Q: The target is the bacterial molybdopterin synthase sulfur carrier subunit: MKIFLKYFSIYRDRFQKEEATRDYPSASSIKEIFLSHFQEGEDVEKFLKYTRFAVNAEFVPIETILNEGDELVFIPPVSGG

The starting antibody Fv, numbered sequentially along each chain, is: VH: EVQLVESGGGLVQPGGSLRLSCAASGFTVSSSAMSWVRQAPGKGLEWVSVIYTRGSIHYADSVKGRFTISRHNSKNTLYLQMNSLRAEDTAVYYCARTLLLGLVWGQGTTVTVSS VL: DIVMTQSPSFLSASVGDRVTITCRASQGIYDILAWYQQKPGKAPKLLIYAGNSLQSGVPSRFSGSGSGTEFTLTISSLQPEDFATYYCQQGFGGPPWTFGQGTKLEIK

Predicted structure:
Amino acid sequence: MKIFLKYFSIYRDRFQKEEATRDYPSASSIKEIFLSHFQEGEDVEKFLKYTRFAVNAEFVPIETILNEGDELVFIPPVSGG
Amino acid sequence: EVQLVESGGGLVQPGGSLRLSCAASGFTVSSSAMSWVRQAPGKGLEWVSVIYTRGSIHYADSVKGRFTISRHNSKNTLYLQMNSLRAEDTAVYYCARTLLLGLVWGQGTTVTVSS
Amino acid sequence: DIVMTQSPSFLSASVGDRVTITCRASQGIYDILAWYQQKPGKAPKLLIYAGNSLQSGVPSRFSGSGSGTEFTLTISSLQPEDFATYYCQQGFGGPPWTFGQGTKLEIK
């Protein structure tokens, strides 16, 4: 399953790119895709707590199952939100 | 090449109905968020409605209950059904491919609501 | 709703001038801001996306800057074809997406 990724703000800086195309198993969730960006044993709880997710411009829950060709964006929260 | 061509505008009396169409090419309507945005004569831009790829739909408060957005996937076409039209609905209506970072606009179709 | 406020609403300038238009969001929108140019009788045309990224085919005299709540569109050397109305638009947080009231740029 091919997924298009867009990175901005802290994620652009962390991954040192604005976009990527990656293959994932069919029926992968956003959570699985997001966690695949971190090293084993890394403390990801604050990233999980702070980040919102958009698929094809729609904000969706982290449990959302993606489809072939979906565009996924990781969005850090604004202060106070 | 992405293209969006609106049609179905015209002159209609208050309380009347119109259905706008937006024919898309260069992408699949069902694989993108799609919006209607309008502009009253001499005024700014106002978002009207969106339909997302997963089927969720939103409306501006000013049109909620009177307008219905829909799409026909095999015709690659977006629709706006406008009922109970009012003078303040007079505008150019634009179809737009809705990306998180910006809109890709059609040419517009003019709706005039006048007695 | 996120209120977008443009300044100025009207600007008169000469060919060759440097022009600056500002847009302020009522809350943080990171860099999820677009700038559009609209000429009379035409659809809006995307100039700048993500606050500072130049859309393909847009002349390099256009530039965007800012993040968070304050954004600026700059035209470094105004050309005759740049006389138009300019709009900012936020895409953060989902609908309703809101636009600035517009800045009409005229030749003087």

A: All structures and binding effects here are predictions, not measurements, and may be mistaken.

Q: What happens in the first round, with heavy S31R and light Y30F?

A: Heavy Ser31 grazes target Asn56, and light Tyr30 lies against target Pro76, Pro77 and Val78. The modelled interaction is essentially unchanged, so the starting design remains the incumbent, the best so far. Heavy Arg31 also just brushes Asn56, while light Phe30 keeps the ring's contacts and adds target Ile75. The hydroxyl seems dispensable.

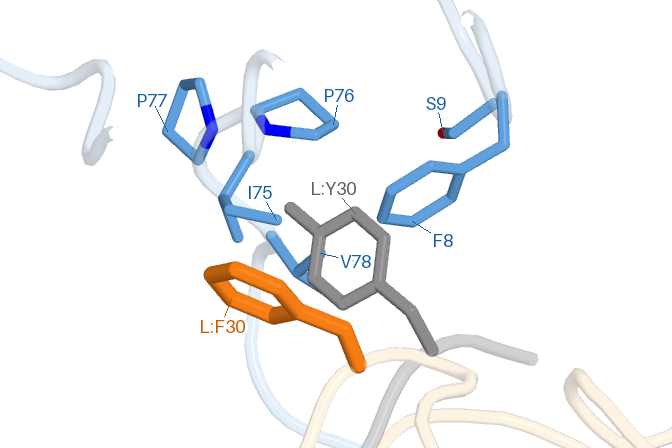
Light Y30F, with the old side chain gray, the new one orange, and target residues including Ile75, Pro76, Pro77 and Val78 blue. The close-ups each come from a single predicted structure, whose polar contacts are dashed; the text goes by what most predictions agree on, which may be fewer bonds.

Q: What about heavy T53L with light G93A?

A: Heavy Thr53 sits against target Asn56 and hydrogen-bonds to it; light Gly93 skims target Arg52 and Phe59. The predicted effect is strongly negative, and the variant cannot be placed reliably. Leucine has no hydroxyl for that bond, a plausible cause, though the light substitution may contribute.

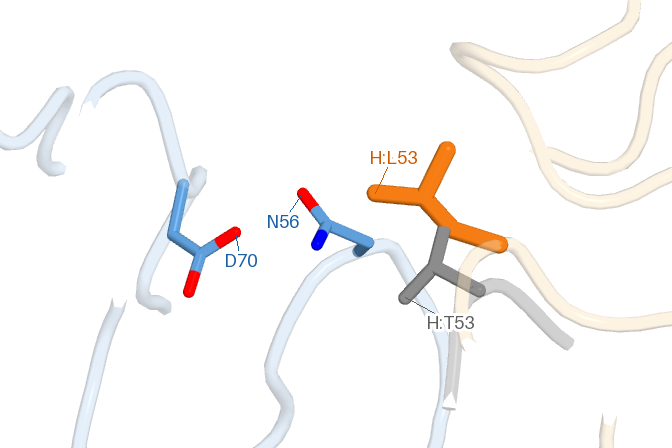
Heavy T53L with target Asn56 and Asp70.

Q: And heavy S31D/R54N?

A: Heavy Ser31 brushes target Asn56, while heavy Arg54 forms a salt bridge with target Asp70 and a hydrogen bond to the target's Ile65 backbone. This variant is predicted to bind far more weakly, with no trustworthy structure. Removing a positive charge and adding a negative one probably suits the area around Asp70 poorly.

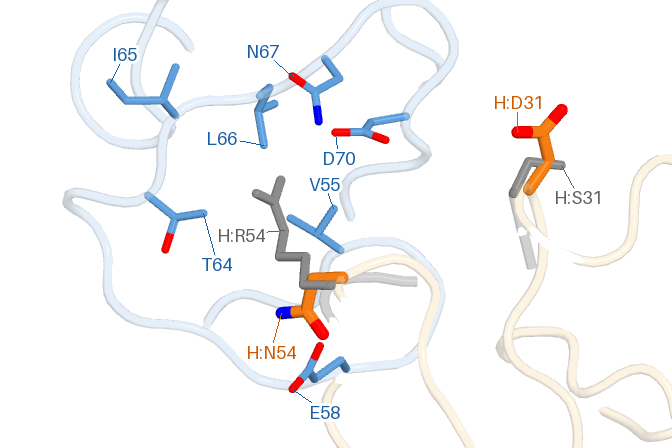
Heavy S31D/R54N laid onto the incumbent's pose, with target residues including Ile65 and Asp70.

Q: How do heavy L100S and light Y30M fare?

A: Heavy Leu100 rests on target Ala57 and Val73, and light Tyr30 on the target's Pro76 to Val78 stretch. The modelled interaction gets weaker. Heavy Ser100 keeps Val73 and hydrogen-bonds to target Glu71 and the Ala57 backbone, while light Met30 trades Pro76 for target Ile75. Light Asn52 also gains a hydrogen bond to target Arg12. New polar bonds may not repay the loss of nonpolar bulk, since polar groups must shed water to form them.

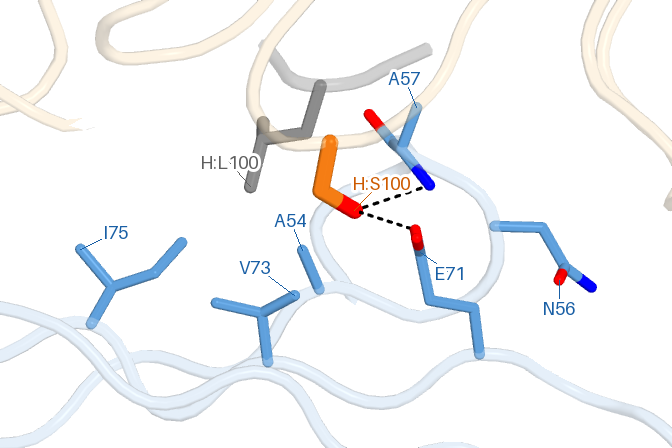
Heavy L100S with target residues including Ala57, Glu71 and Val73.

Q: What does heavy S31Y/L99M do?

A: Heavy Ser31 and Leu99 make only glancing contact, with target Asn56 and Ala57 respectively. The predicted effect is about neutral, and the incumbent stays. Both replacements are just as loosely engaged, which may be why they matter little.

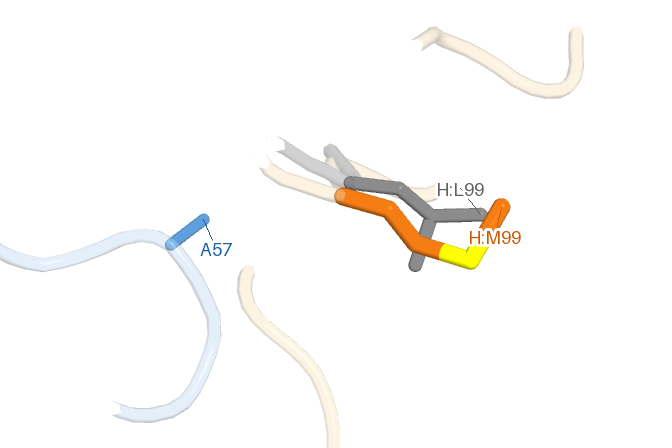
Heavy L99M with target Ala57.

Q: What comes of heavy Y52R/L100M?

A: Heavy Tyr52 covers target Ala57 and Glu58, and heavy Leu100 meets target Ala57 and Val73. The modelled interaction gets much weaker, leaving no dependable contacts to read. Arginine might look like a partner for Glu58, but the aromatic ring may fit this loop better. The methionine could share the blame.

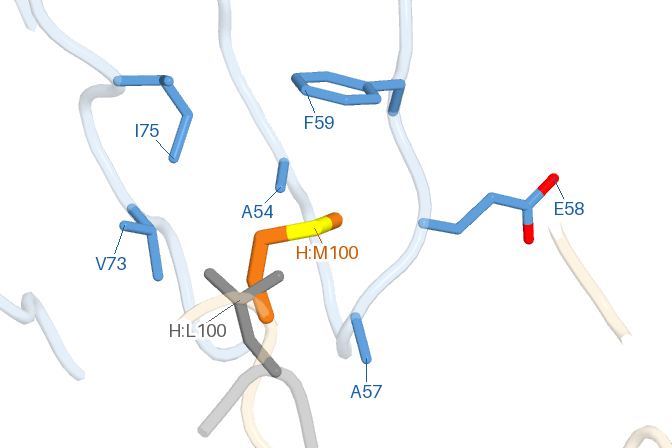
Heavy L100M with target residues including Ala54, Ala57 and Val73.

Q: And heavy T98I/L100V?

A: Heavy Thr98 only skims target Ala57, which heavy Leu100 contacts along with target Val73. Predicted binding holds about level, so neither substitution is kept. Heavy Ile98 now presses on Ala57, and heavy Val100 meets target Lys6 instead of the leucine's partners. A gain and a loss may cancel.

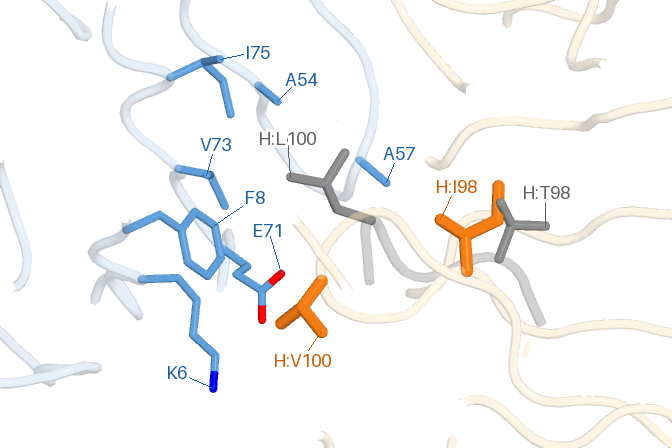
Heavy T98I/L100V with target residues including Lys6, Ala57 and Val73.

Q: What if heavy Y52S accompanies light Y30F?

A: Heavy Tyr52 lies over target Ala57 and Glu58, and light Tyr30 along target Pro76 to Val78. The predicted effect is large and negative, and the binding geometry is uncertain. Because light Y30F appears tolerated in the first round, losing the heavy-chain ring is the likelier cause.

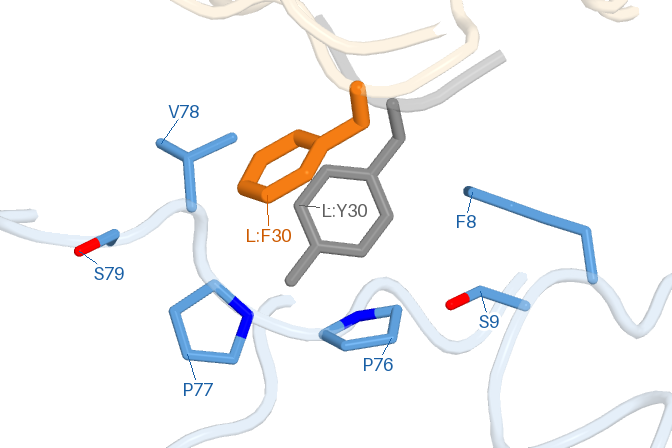
Light Y30F laid onto the incumbent's pose, with target residues including Pro76, Pro77 and Val78.

Q: How about heavy R54L with light G94Q?

A: Heavy Arg54 engages target Asp70 and the Ile65 backbone; light Gly94 grazes target Phe59. The design is predicted to bind much more weakly and has no reliable placement. Leucine can make neither of arginine's polar bonds. That fits the result with heavy Asn54, although neither round isolates the position.

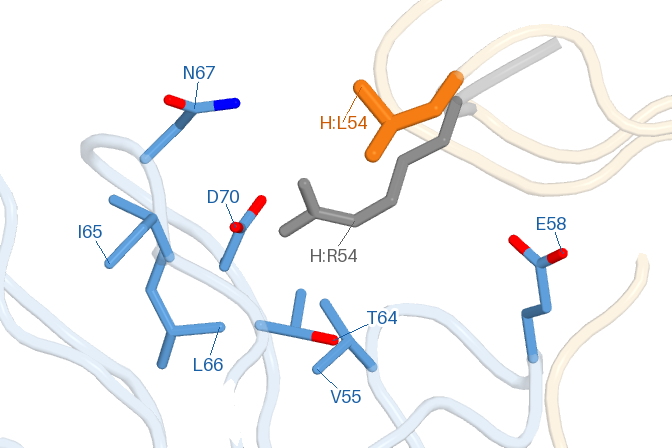
Heavy R54L laid onto the incumbent's pose, with target residues including Ile65 and Asp70.

Q: What about heavy T98I with light D31A?

A: Heavy Thr98 brushes target Ala57, and light Asp31 forms a salt bridge with Arg12 on a target helix. The modelled interaction weakens. Heavy Ile98 again settles against Ala57, but light Ala31 merely skims target Val78. Removing the acid with nothing to replace its contact is the likely cost.

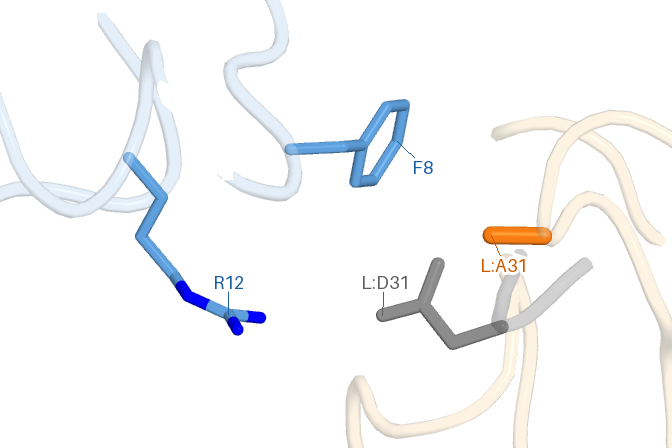
Light D31A with target Phe8 and Arg12.

Q: What follows from heavy S31R with light D31E/G91Q?

A: Heavy Ser31 grazes target Asn56, light Asp31 pairs with target Arg12, and light Gly91 has no lasting contact. The predicted effect is positive, making this the incumbent. Light Glu31 hydrogen-bonds to target Ser9 in place of the salt bridge, while heavy Arg31 and light Gln91 lightly touch target Asn56 and Phe59 respectively. Light Tyr30 gains target Arg52 and loses Val78, and heavy Tyr52 loses target Ala57. These mixed shifts do not clearly explain the gain.

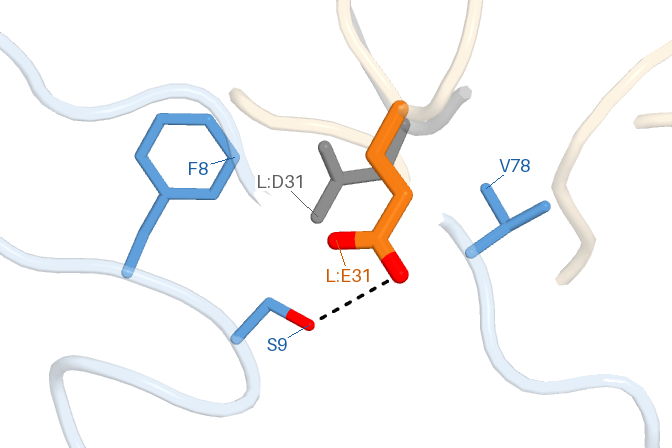
Light D31E, with the old binder laid onto the new pose, beside target Phe8, Ser9 and Val78.

Q: From there, what does light A50V/F92I do?

A: Light Ala50 rests on target Phe8, and light Phe92 on target Phe59. The pair is predicted to bind more weakly. Both replacements hardly engage those rings, and heavy Leu100 loses target Ala54 and Ile75. Side chains that branch near the backbone may fit poorly here despite being hydrophobic.

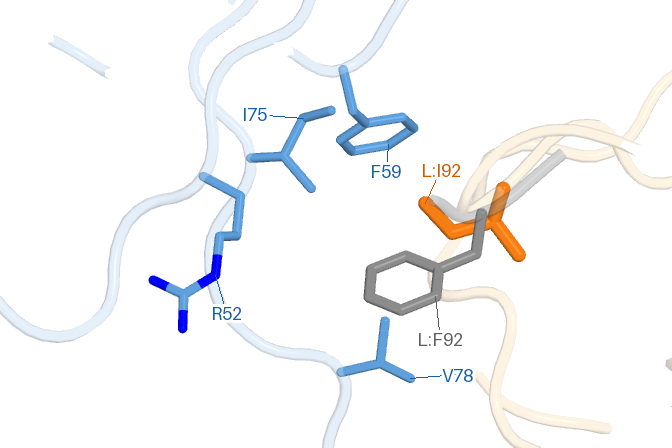
Light F92I with target Arg52, Phe59, Ile75 and Val78.

Q: And heavy L99Y with light Y30W/S53M?

A: Heavy Leu99 skims target Ala57, and light Ser53 target Arg12. Light Tyr30 now contacts target Arg52, Ile75, Pro76 and Pro77 and hydrogen-bonds to the target's Tyr50 backbone. The predicted effect is negative. Light Trp30 loses that bond and both prolines while reaching target Val78, light Met53 meets target Arg12 and Glu18, and heavy Tyr99 stays peripheral. Light Ile32 also loses Ile75, so the bulky tryptophan may disturb its neighbours.

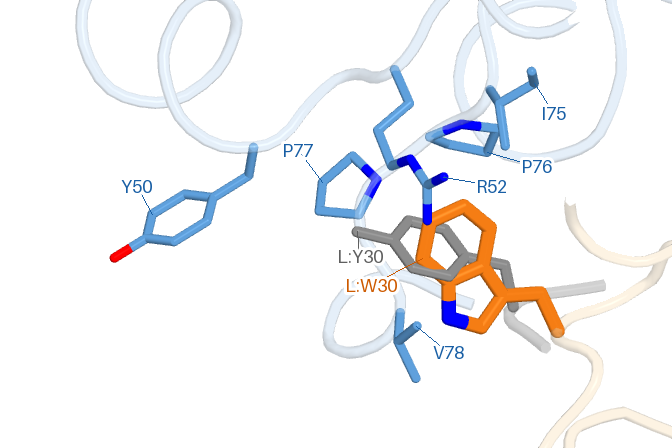
Light Y30W with target residues including Tyr50, Arg52, Ile75 and Val78.

Q: What happens with light Y30S/S53K?

A: Light Tyr30 has those same contacts, and light Ser53 still just reaches target Arg12. The modelled interaction gets stronger, and both substitutions join the incumbent. Light Lys53 forms a salt bridge with target Glu18, light Glu31 gains target Arg12 and Phe8, and heavy Tyr52 regains target Ala57. Light Ser30 only brushes target Val78. The charge pairs plausibly outweigh the contacts lost with the ring and at heavy Leu100 and light Ala50.

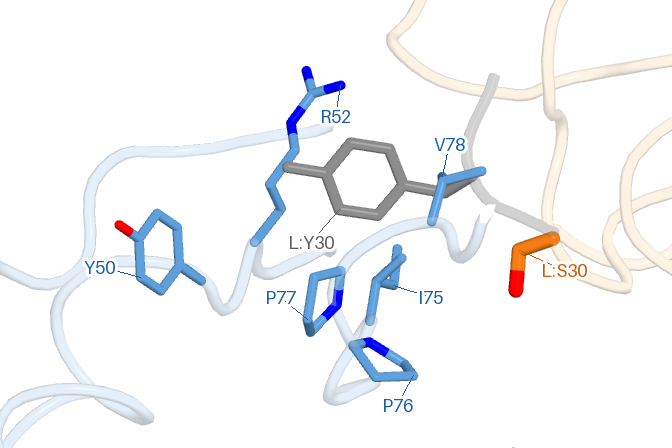
Light Y30S with target residues including Tyr50, Pro76, Pro77 and Val78.

Q: How does light I32F/K53D compare?

A: Light Ile32 leans on target Ile75, and light Lys53 pairs with target Glu18. Predicted binding is weaker, so the incumbent stands. Light Phe32 keeps Ile75 and adds target Phe59, but light Asp53 finds no stable partner, and the bridge from light Glu31 to target Arg12 disappears. Charge reversal near Glu18 probably costs more than the ring adds.

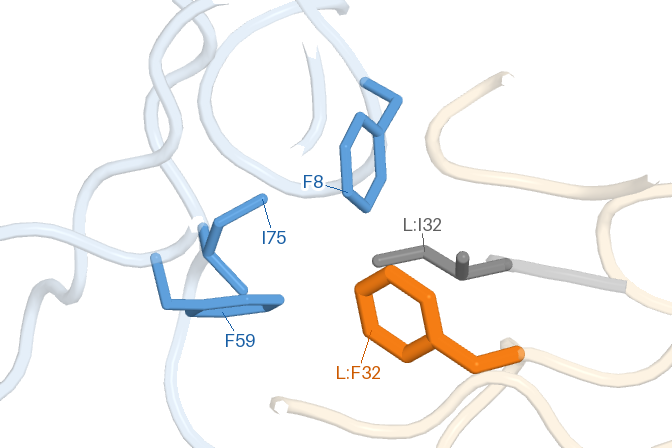
Light I32F with target Phe8, Phe59 and Ile75.

Q: What about heavy Y52V with light E31L/G93I?

A: Heavy Tyr52 covers target Ala57 and Glu58, light Glu31 engages target Phe8 and Arg12, and light Gly93 grazes target Arg52 and Phe59. The modelled interaction becomes far weaker, with no credible arrangement of the complex. The lost ring, the lost charge and the bulk replacing glycine could each contribute.

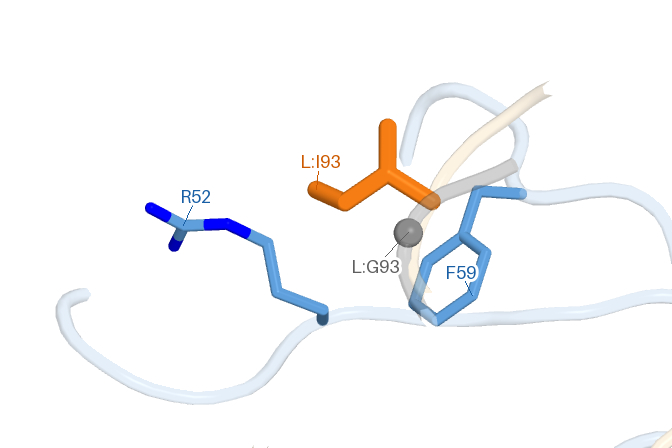
Light G93I with target Arg52 and Phe59.

Q: And heavy L101F with light W97Y?

A: Heavy Leu101 scarcely reaches target Phe8, and light Trp97 has no persistent contact. This variant is predicted to bind more tightly and becomes the incumbent. Heavy Phe101 nestles against target Phe8 and Val73, heavy Leu100 regains target Ala54, and light Tyr97 brushes target Ala57. Fuller hydrophobic packing is a likely reason, though the substitutions are not tested separately.

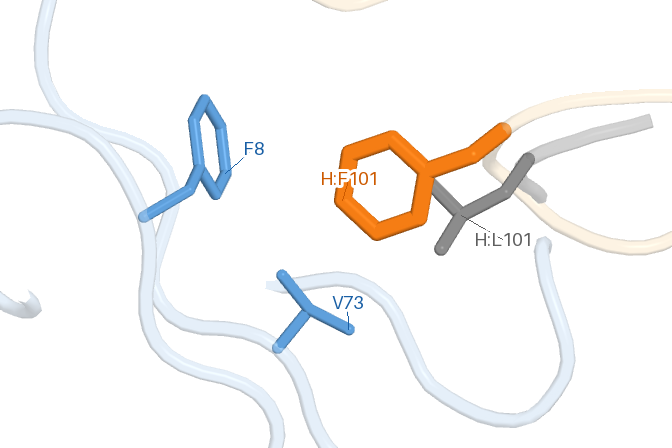
Heavy L101F with target Phe8 and Val73.

Q: Which design is best overall?

A: It carries heavy S31R/L101F and light Y30S/D31E/S53K/G91Q/W97Y. Its interface is modelled with confidence, and it is predicted to bind far more tightly than the start.

Its sequence is: VH: EVQLVESGGGLVQPGGSLRLSCAASGFTVSRSAMSWVRQAPGKGLEWVSVIYTRGSIHYADSVKGRFTISRHNSKNTLYLQMNSLRAEDTAVYYCARTLLFGLVWGQGTTVTVSS VL: DIVMTQSPSFLSASVGDRVTITCRASQGISEILAWYQQKPGKAPKLLIYAGNKLQSGVPSRFSGSGSGTEFTLTISSLQPEDFATYYCQQQFGGPPYTFGQGTKLEIK

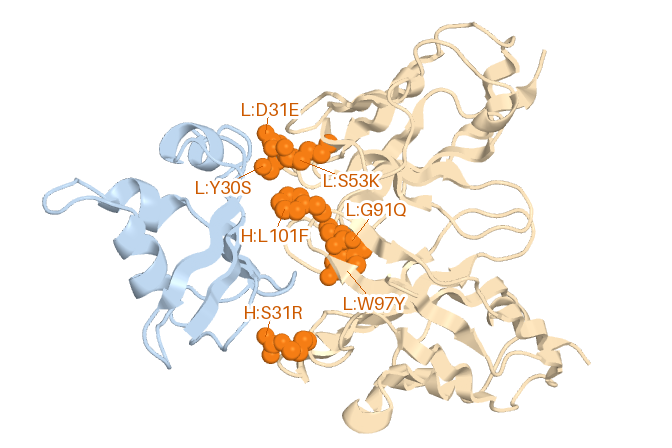
The whole final complex, with the target pale blue, the binder pale orange and side chains that differ from the start as orange spheres.

Q: What does this target want from a binder?

A: The predictions favor a hydrophobic centre. Heavy Leu100 covers target Ala54, Ala57, Phe59 and Val73, heavy Phe101 meets target Phe8 and Val73, and light Ile32 and Phe92 share target Ile75. Alongside, they favor an aromatic ring at heavy 52 over target Ala57 and Glu58, and a small hydrogen-bonding residue at heavy 53 for target Asn56.

Around that centre they favor complementary charges: an acid at light 31 for target Arg12, and a base at light 53 for target Glu18, even though it also lies near Arg12. In the final model, heavy Arg31 bridges to target Asp70 and bonds to the Glu68 backbone, while heavy Arg54 holds the target's Ile65 backbone. Light 30 needs no large ring.

They disfavor replacing heavy Tyr52, Thr53 or Arg54, one of which changes in every round with a large predicted loss. Serine at heavy 100, a nonpolar residue at light 31 and an acid at light 53 also accompany weaker predicted binding. Since every round combines substitutions, these preferences for single positions remain inferences.